# Nanobody variants against Sm D2

This site on small nuclear ribonucleoprotein Sm D2 from Schizosaccharomyces pombe posed a mixed chemical problem. Its strands and neighbouring helix placed leucines and valines beside lysines and asparagines, so a binder had to cover nonpolar surface without stranding polar groups away from water.

Target sequence: MADLVDKPRSELSEIELARLEEYEFSAGPLSVLQQAVKNHDQVLINCRNNKKLLARVKAFDRHSNMVLENVKEMWTEKKRTASGKKGKAINKDRFISKMFLRGDGVVLVVRIPSA

Starting nanobody: QLQLVESGGGLVQPGGSLRLSCEASGFTFSSPNMGWYRQAPGKQRELVAYIWNEGETYYADSVKGRFTISRDNAKNTVYLQMNSLRPEDTAIYYCAKPLVRRRFVYTQYWGKGTPVTVSS

Modelled complex:
């Protein structure tokens, strides 16, 4: 089922299209957040401010506003070279014990199942 | 059909190196977000390294400075270069790719895994 999501719809058979639509309804964004809360799974979140969050979801609402716990906030910074040009990216992170994330700041969420 | 196939695992001595490959088939990388995960027996699966659309990377603290994730879009392949391997790195390594949905939330498609054993 999930293997059909990345294909163009024109390449899918009628059976595959029906399965894809069933998958889309059952695997919508709220169901993924529900599973993460239920199973105490970590999620990986891309934010519009180019920060990435590795966290557990304590609570969420229908607008994908989230209360997150045990957050590893991750980003990169570019160091300038001696010539002043942007150089190698340096990965940085910090820990945030609890935070609120507005749903409109969310670009991508993936669940990391513990089992 | 979509498949992720890991390769490059094996037995290696401490301090050694391995290069894992994850080749995608049945789709092209339209969204390059991909990650490497590992699971040792009796432990939870953990994120090891991740690469995003913009080429930004993440590494777990336990592997920083030793592992490098990279991608070759022409070959639909993501790599994990693992250097200075330690016995603690022993695990089954999985690659995973988030699948695109209409909204921001994705489910992941997982490979079958490639075992890595680090012992003398």
């Amino acid at each position: 089922m999930a293997d059909l999501v990345d294909k163009p719809r024109s390449e899918l058979s009628e059976i595959e299209l029906a399965r894809l639509e069933e998958y889309e309804f059952s695997a919508g964004p709220l169901s993924v957040l529900q599973q993460a809360v239920k199973n105490h799974d970590q999620v990986l979140i891309n934010c519009r401010n180019n920060k990435k969050l590795l966290a557990r979801v304590k609570a969420f609402d229908r607008h994908s506003n989230m209360v997150l716990e045990n957050v590893k906030e991750m980003w990169t910074e570019k160091k300038r070279t001696a010539s002043g040009k942007k150089g190698k990216a340096i990965n940085k992170d910090r820990f945030i014990s609890k935070m609120f994330l507005r749903g409109d700041g969310v670009v991508l969420v993936v669940r990391i199942p513990s089992a | 059909q979509l498949q992720l196939v890991e390769s490059g695992g094996g037995l290696v001595q401490p301090g050694g190196s391995l290069r894992l490959s994850c080749e995608a088939s049945g789709f092209t990388f339209s969204s390059p977000n991909m990650g490497w995960y590992r699971q040792a027996p009796g432990k939870q699966r953990e994120l090891v390294a991740y690469i995003w659309n913009e080429g930004e990377t993440y590494y777990a603290d336990s592997v920083k400075g030793r592992f490098t994730i990279s991608r070759d879009n022409a070959k639909n392949t993501v790599y994990l270069q693992m250097n200075s391997l330690r016995p603690e790195d022993t695990a089954i390594y999985y690659c995973a790719k988030p699948l695109v949905r209409r909204r921001f939330v994705y489910t992941q498609y997982w490979g079958k895994g490639t075992p890595v054993t680090v012992s003398s």

All structures and outcomes here were computed predictions, not laboratory measurements. Numbering runs sequentially along each chain, without an antibody scheme, and residues belong to the binder unless assigned to the target. Each mutant was made from and compared with the incumbent, the best design so far.

## 1. P98F and V100H

The P98F/V100H mutant ranked lower than the starting design. In CDR3, P98 had rested against target V110, while V100 had no stable partner. The mutant could not be placed reliably, so crowding by phenylalanine or loss of proline's rigidity remained conjecture.

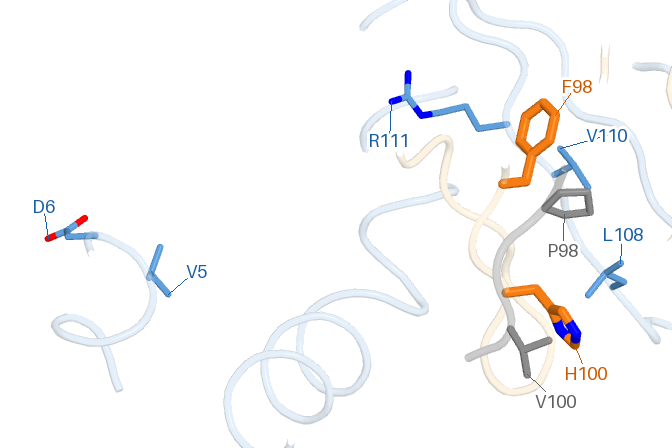
P98F and V100H near target L108, V110 and R111, with old side chains gray, new ones orange and target residues blue. Each close-up shows one of several predicted models, with close polar atoms joined by dashes; the text follows the consensus of the predictions, so the two can differ.

## 2. N33H and F104V

Combining N33H with F104V was expected to reduce affinity. N33 in CDR1 had only grazed target N46 and L108, whereas F104 in CDR3 had covered target S64, V106 and V109, with a backbone hydrogen bond to the last. Valine may have been too short there, although the new pose was uncertain.

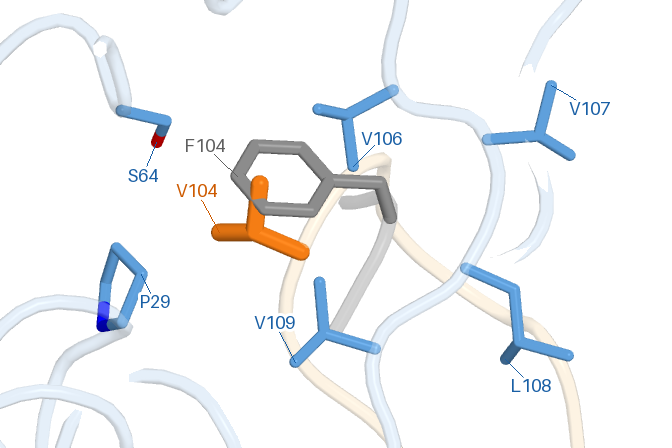
F104V beside target S64, V106 and V109.

## 3. L99K and R103I

L99K with R103I left the ranking essentially unchanged. Position 99 stayed out of steady contact, but I103, unlike the arginine, met target V106 and formed a backbone hydrogen bond with target V109. The binder shifted, separating Y106 from target L108, so gains and losses may have cancelled. Neither substitution was kept.

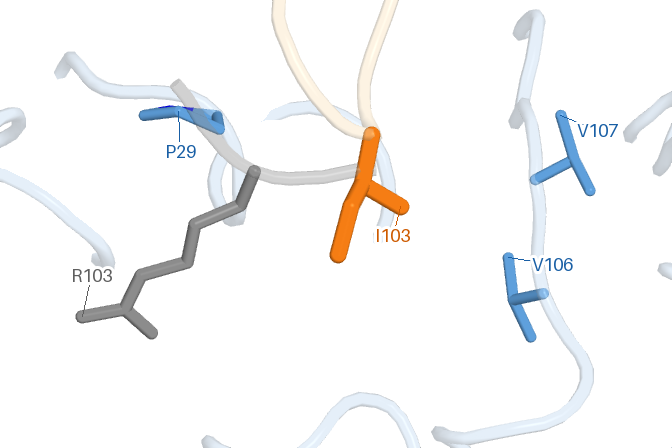
R103I with target P29, V106 and V107.

## 4. Y59N and R103I

Paired with Y59N, R103I again ranked about level and was not retained. Y59 in CDR2 had merely brushed target K72, and R103 had no lasting contact, suggesting there was little to lose. The mutant's own contacts could not be established.

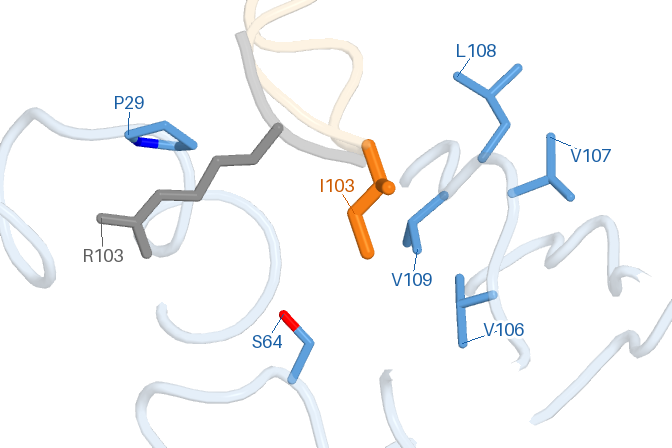
R103I near target S64, V106 and V109.

## 5. F27K and F104V

With F27K and F104V, the modelled interface deteriorated. No dependable pose emerged. Because F27 in CDR1 had not engaged the target, this second setback involving F104V pointed toward lost packing against target V106 and V109, without isolating it.

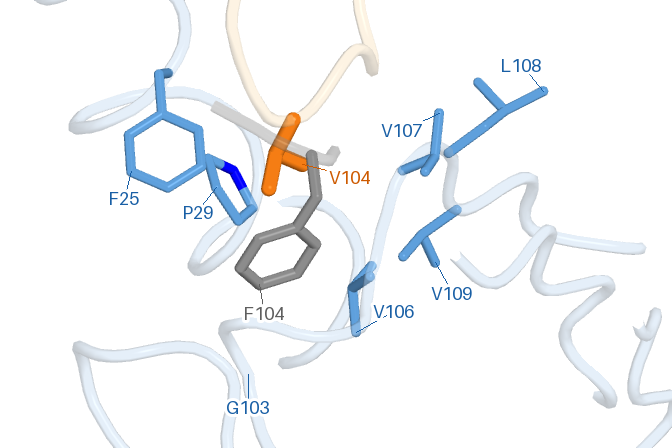
F104V among target G103, V106 and V109.

## 6. Y58I and Y106W

Y58I and Y106W together made little difference to predicted affinity and were not adopted. Position 58 in CDR2 kept target M74 while trading target K72 for L44. As the binder moved, position 106 in CDR3 left target L108 for target G28 and P29, apparently exchanging one patch for a comparable one.

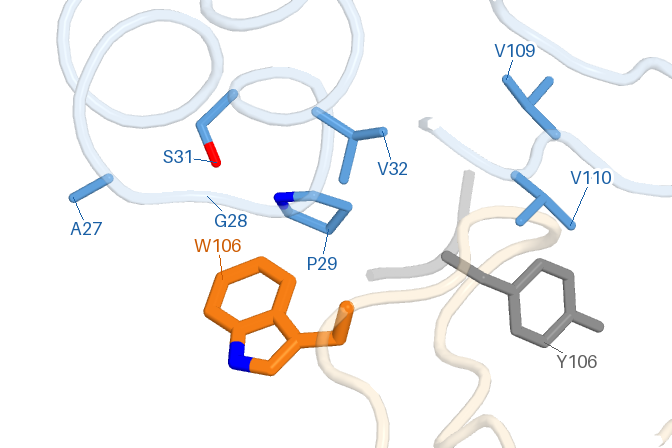
Y106W near target G28, P29 and V32.

## 7. N33D and R101Q

The mutant carrying N33D and R101Q ranked lower. N33 had lightly touched target N46 and L108, and R101 had no consistent partner. Both substitutions made the binder more negative, but without a trustworthy pose the contacts offered no explanation.

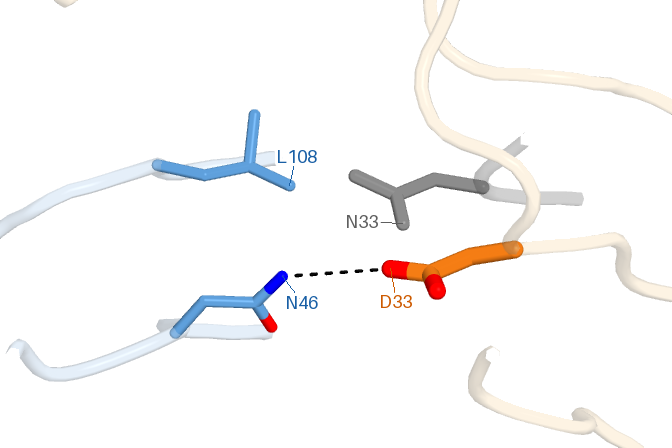
N33D beside target N46 and L108.

## 8. Y50I and Y106V

Y50I plus Y106V was expected to reduce affinity. Y50 had lain against target L44, and Y106 against target L108. Smaller side chains may have left these leucines less covered, but the placement was unreliable and neither substitution could be blamed alone.

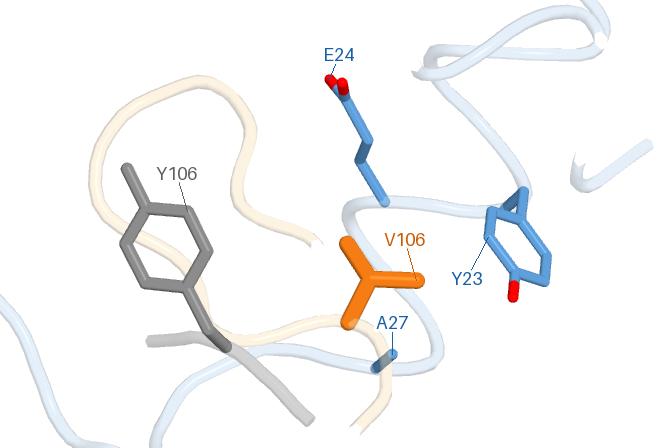
Y106V near target Y23, E24 and A27, with the old binder superimposed on the new pose.

## 9. Y58I and R101V

Y58I with R101V ranked lower, leaving the starting design as incumbent. Y58 had contacted target K72 and M74, R101 had no steady contact, and the new pose was unresolved. Since mutant 6 had tolerated Y58I, the accompanying substitution probably mattered.

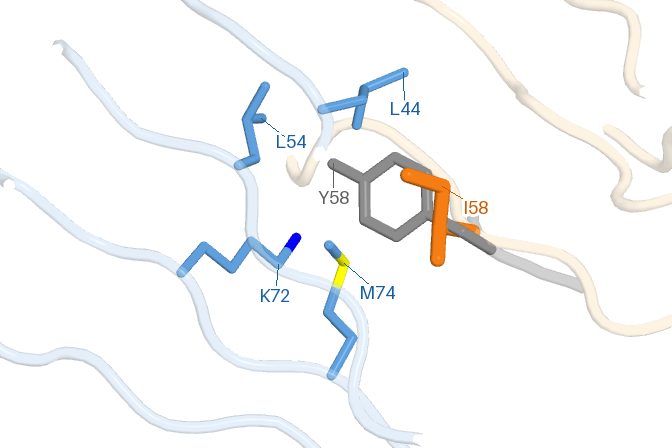
Y58I among target L44, L54, K72 and M74.

## 10. R102H and Q108L

With R102H and Q108L, the modelled interface improved greatly, and this mutant became the incumbent. H102 met target G28 and P29, where arginine had made no stable contact. Binder L108 kept glutamine's contact with target V110 and added target I112, plausibly suiting that nonpolar pair better than an amide did. In the shifted pose, Y106 also gained a backbone hydrogen bond to target R111. The credit could not be divided between these CDR3 substitutions.

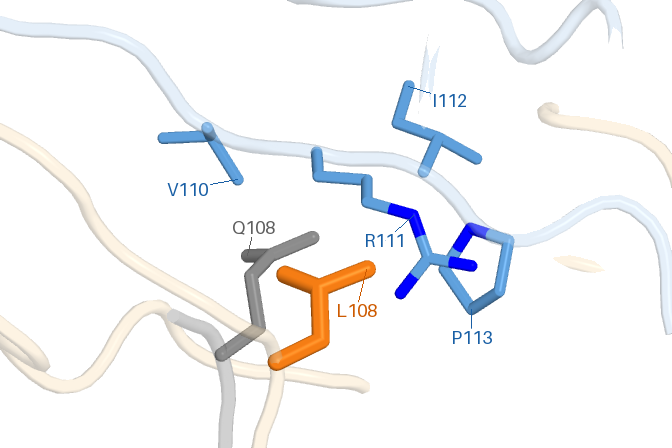
Q108L beside target V110, R111 and I112.

## 11. E54D and E56F

The CDR2 pair E54D and E56F ranked far lower than the new incumbent. D54 preserved a salt bridge to target K52. F56 lay against target K52, M74 and W75 but lost glutamate's salt bridge to that lysine and its hydrogen bond to target T76. Nonpolar contact seemingly could not replace those bonds, though the pose also moved.

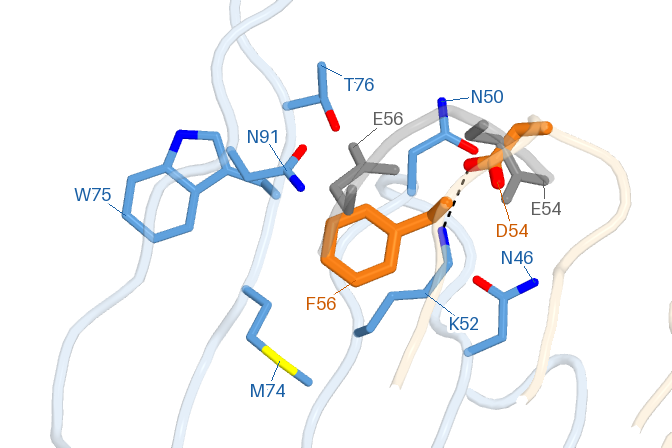
E54D and E56F near target K52, M74, W75 and T76.

## 12. F104H and L108Q

F104H with L108Q was expected to reduce affinity sharply. F104 had covered target V106 and V109, and binder L108 had covered target V110 and I112. Greater polarity at both hydrophobic patches was a likely cause, although no credible pose was available to support it.

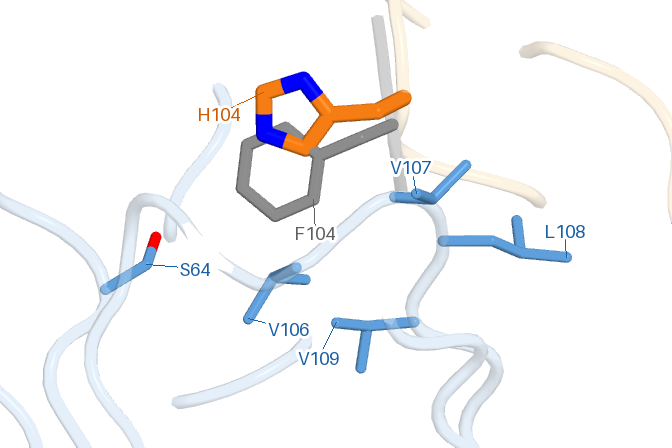
F104H with target S64, V106 and V109.

## 13. N33D and Y106A

N33D with Y106A ranked slightly higher, and both were carried forward. D33 only skimmed target L108. A106 retained contact with target L108 and V110, along with backbone hydrogen bonds to target V109 and R111, suggesting that the tyrosine ring was dispensable. The contacts did not explain the small gain itself.

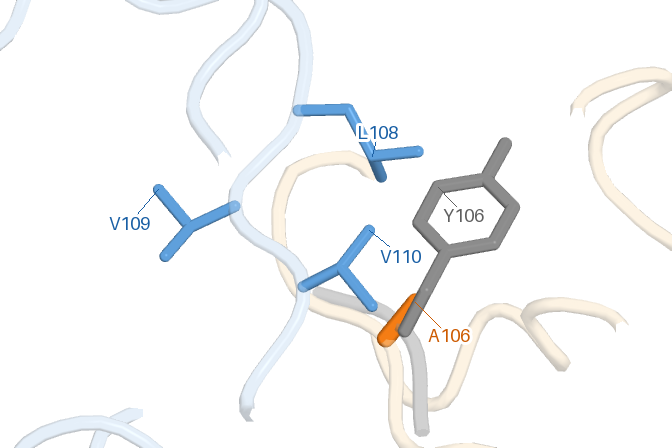
Y106A alongside target L108, V109 and V110.

## 14. E56F and V105L

Under E56F and V105L, the modelled interface deteriorated. In an altered pose, L105 added target G28 and P29 to valine's contact with target V32. F56 moved onto target M74, W75 and N91, giving up the bonds to target K52 and T76. As in mutant 11, losing glutamate was the likelier liability.

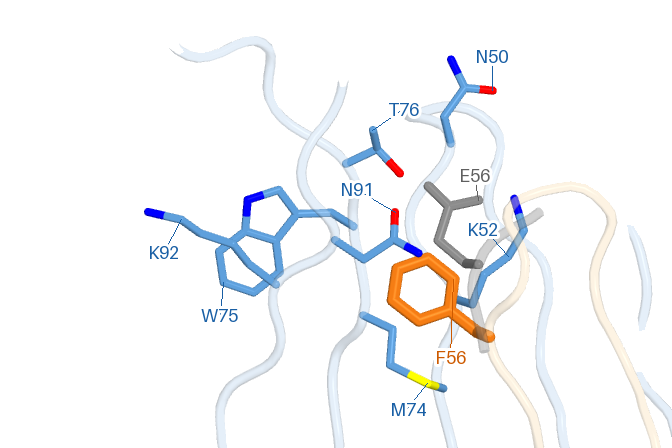
E56F near target K52, M74, W75, T76 and N91.

## 15. N53S and V105L

The N53S/V105L mutant ranked slightly lower. Position 53 made no regular contact in either form, while L105 reached target L30, V32, L33 and V109. Losses elsewhere, including the salt bridge from E56 to target K52, may have outweighed that broader packing.

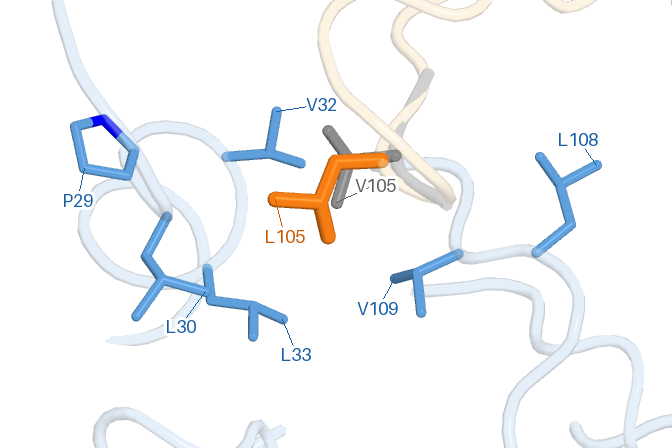
V105L among target L30, V32, L33 and V109.

## 16. Y58I and F104Y

Introducing Y58I and F104Y was expected to reduce affinity. I58 kept the same partners, target L54, K72 and M74. Y104 retained its backbone bond and hydrogen-bonded to target S64 but lost target V106, perhaps a poor exchange of hydrophobic contact for polar contact.

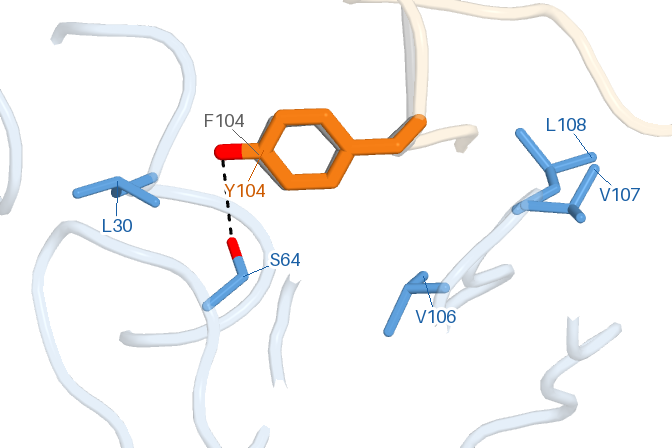
F104Y beside target S64 and V106.

## 17. Y58V and F104L

Y58V with F104L ranked on a par with the incumbent, which stayed. V58 still touched target L54 and M74. L104 traded target S64 for P29 while keeping target V106 and the backbone bond to target V109, suggesting that a sufficiently long aliphatic side chain could stand in for the ring.

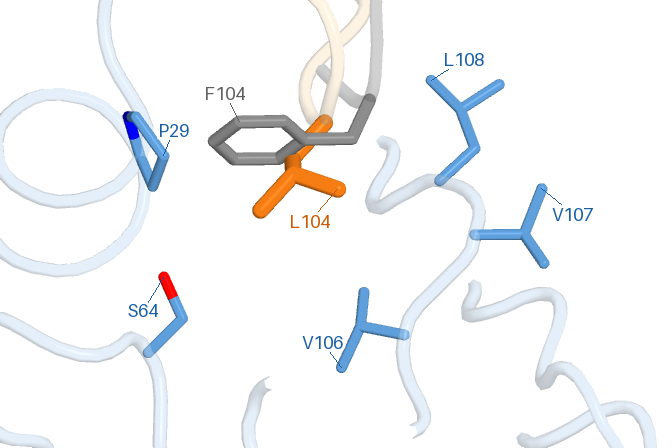
F104L near target P29, S64 and V106, with the old binder overlaid on the new pose.

## 18. E54D and V105L

Together, E54D and V105L were expected to enhance affinity, and both were kept. D54 held the salt bridge to target K52 but lost a hydrogen bond to target N46. L105 extended beyond target V32 to L30, L33 and V109, plausibly filling space between helix and strand. Mutant 15 had shown the same leucine contacts, so that packing alone did not explain the gain.

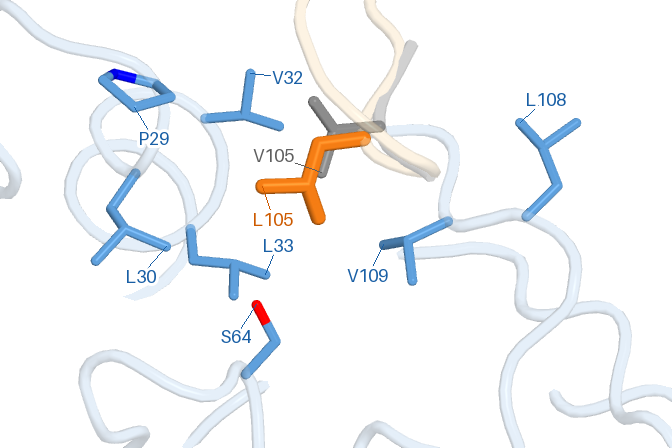
V105L with target L30, V32, L33 and V109.

## 19. W52D and H102I

W52D with H102I made the modelled interface deteriorate severely. Position 102 kept its contact with target P29. W52 had spanned target L44, N46 and K52, whereas D52 reached only the lysine. It formed a salt bridge there as D54 and E56 lost theirs, suggesting that a third carboxylate competed for one charge while sacrificing tryptophan's broad surface.

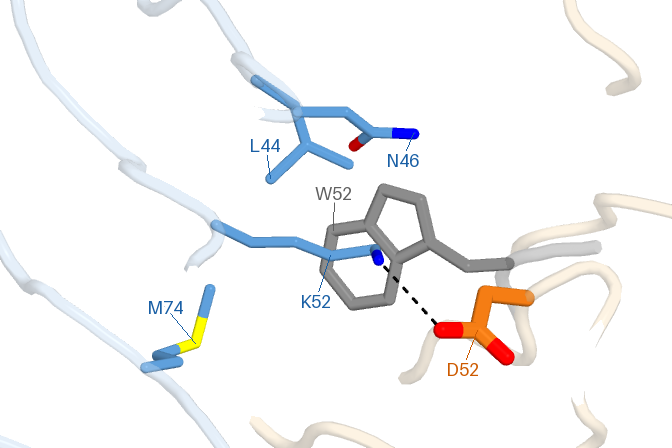
W52D among target L44, N46, K52 and M74.

## What the predictions favored

Mutant 18 was the best overall and ranked far higher than the start. It carried N33D, E54D, R102H, V105L, Y106A and Q108L.

Final nanobody: QLQLVESGGGLVQPGGSLRLSCEASGFTFSSPDMGWYRQAPGKQRELVAYIWNDGETYYADSVKGRFTISRDNAKNTVYLQMNSLRPEDTAIYYCAKPLVRHRFLATLYWGKGTPVTVSS

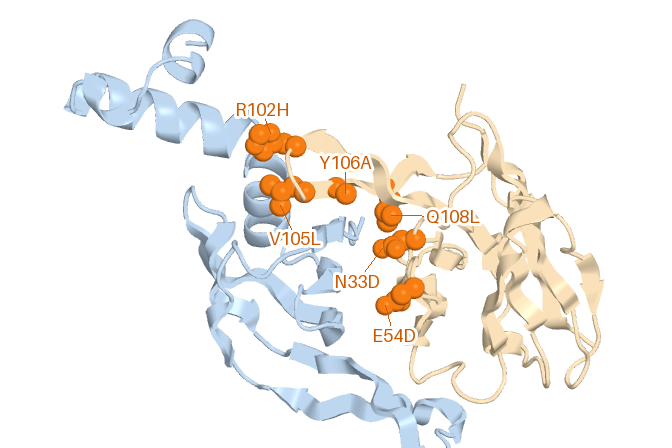
The final complex, with the target pale blue, the binder pale orange and side chains differing from the start as orange spheres.

The predictions favored a CDR3 that paired its backbone with target V109 and R111 through positions 104 and 106, where alanine sufficed at 106. Around these bonds they favored nonpolar side chains: phenylalanine or possibly leucine at 104 against target V106, leucine at 105 against the helix, and leucine at 108 over target V110 and I112. P98 and H102 bordered this patch, while framework Y37, L47 and W110 covered target L44, I112 and P113.

In CDR2, the preferred arrangement was tryptophan at 52, acidic residues at 54 and 56 around target K52, and hydrophobic contact from 50 and 58. Since substitutions came in pairs, individual preferences remained inferences. With that caveat, the predictions argued against aspartate at 52, phenylalanine at 56 or 98, glutamine at 108, and a short or more polar side chain at 104.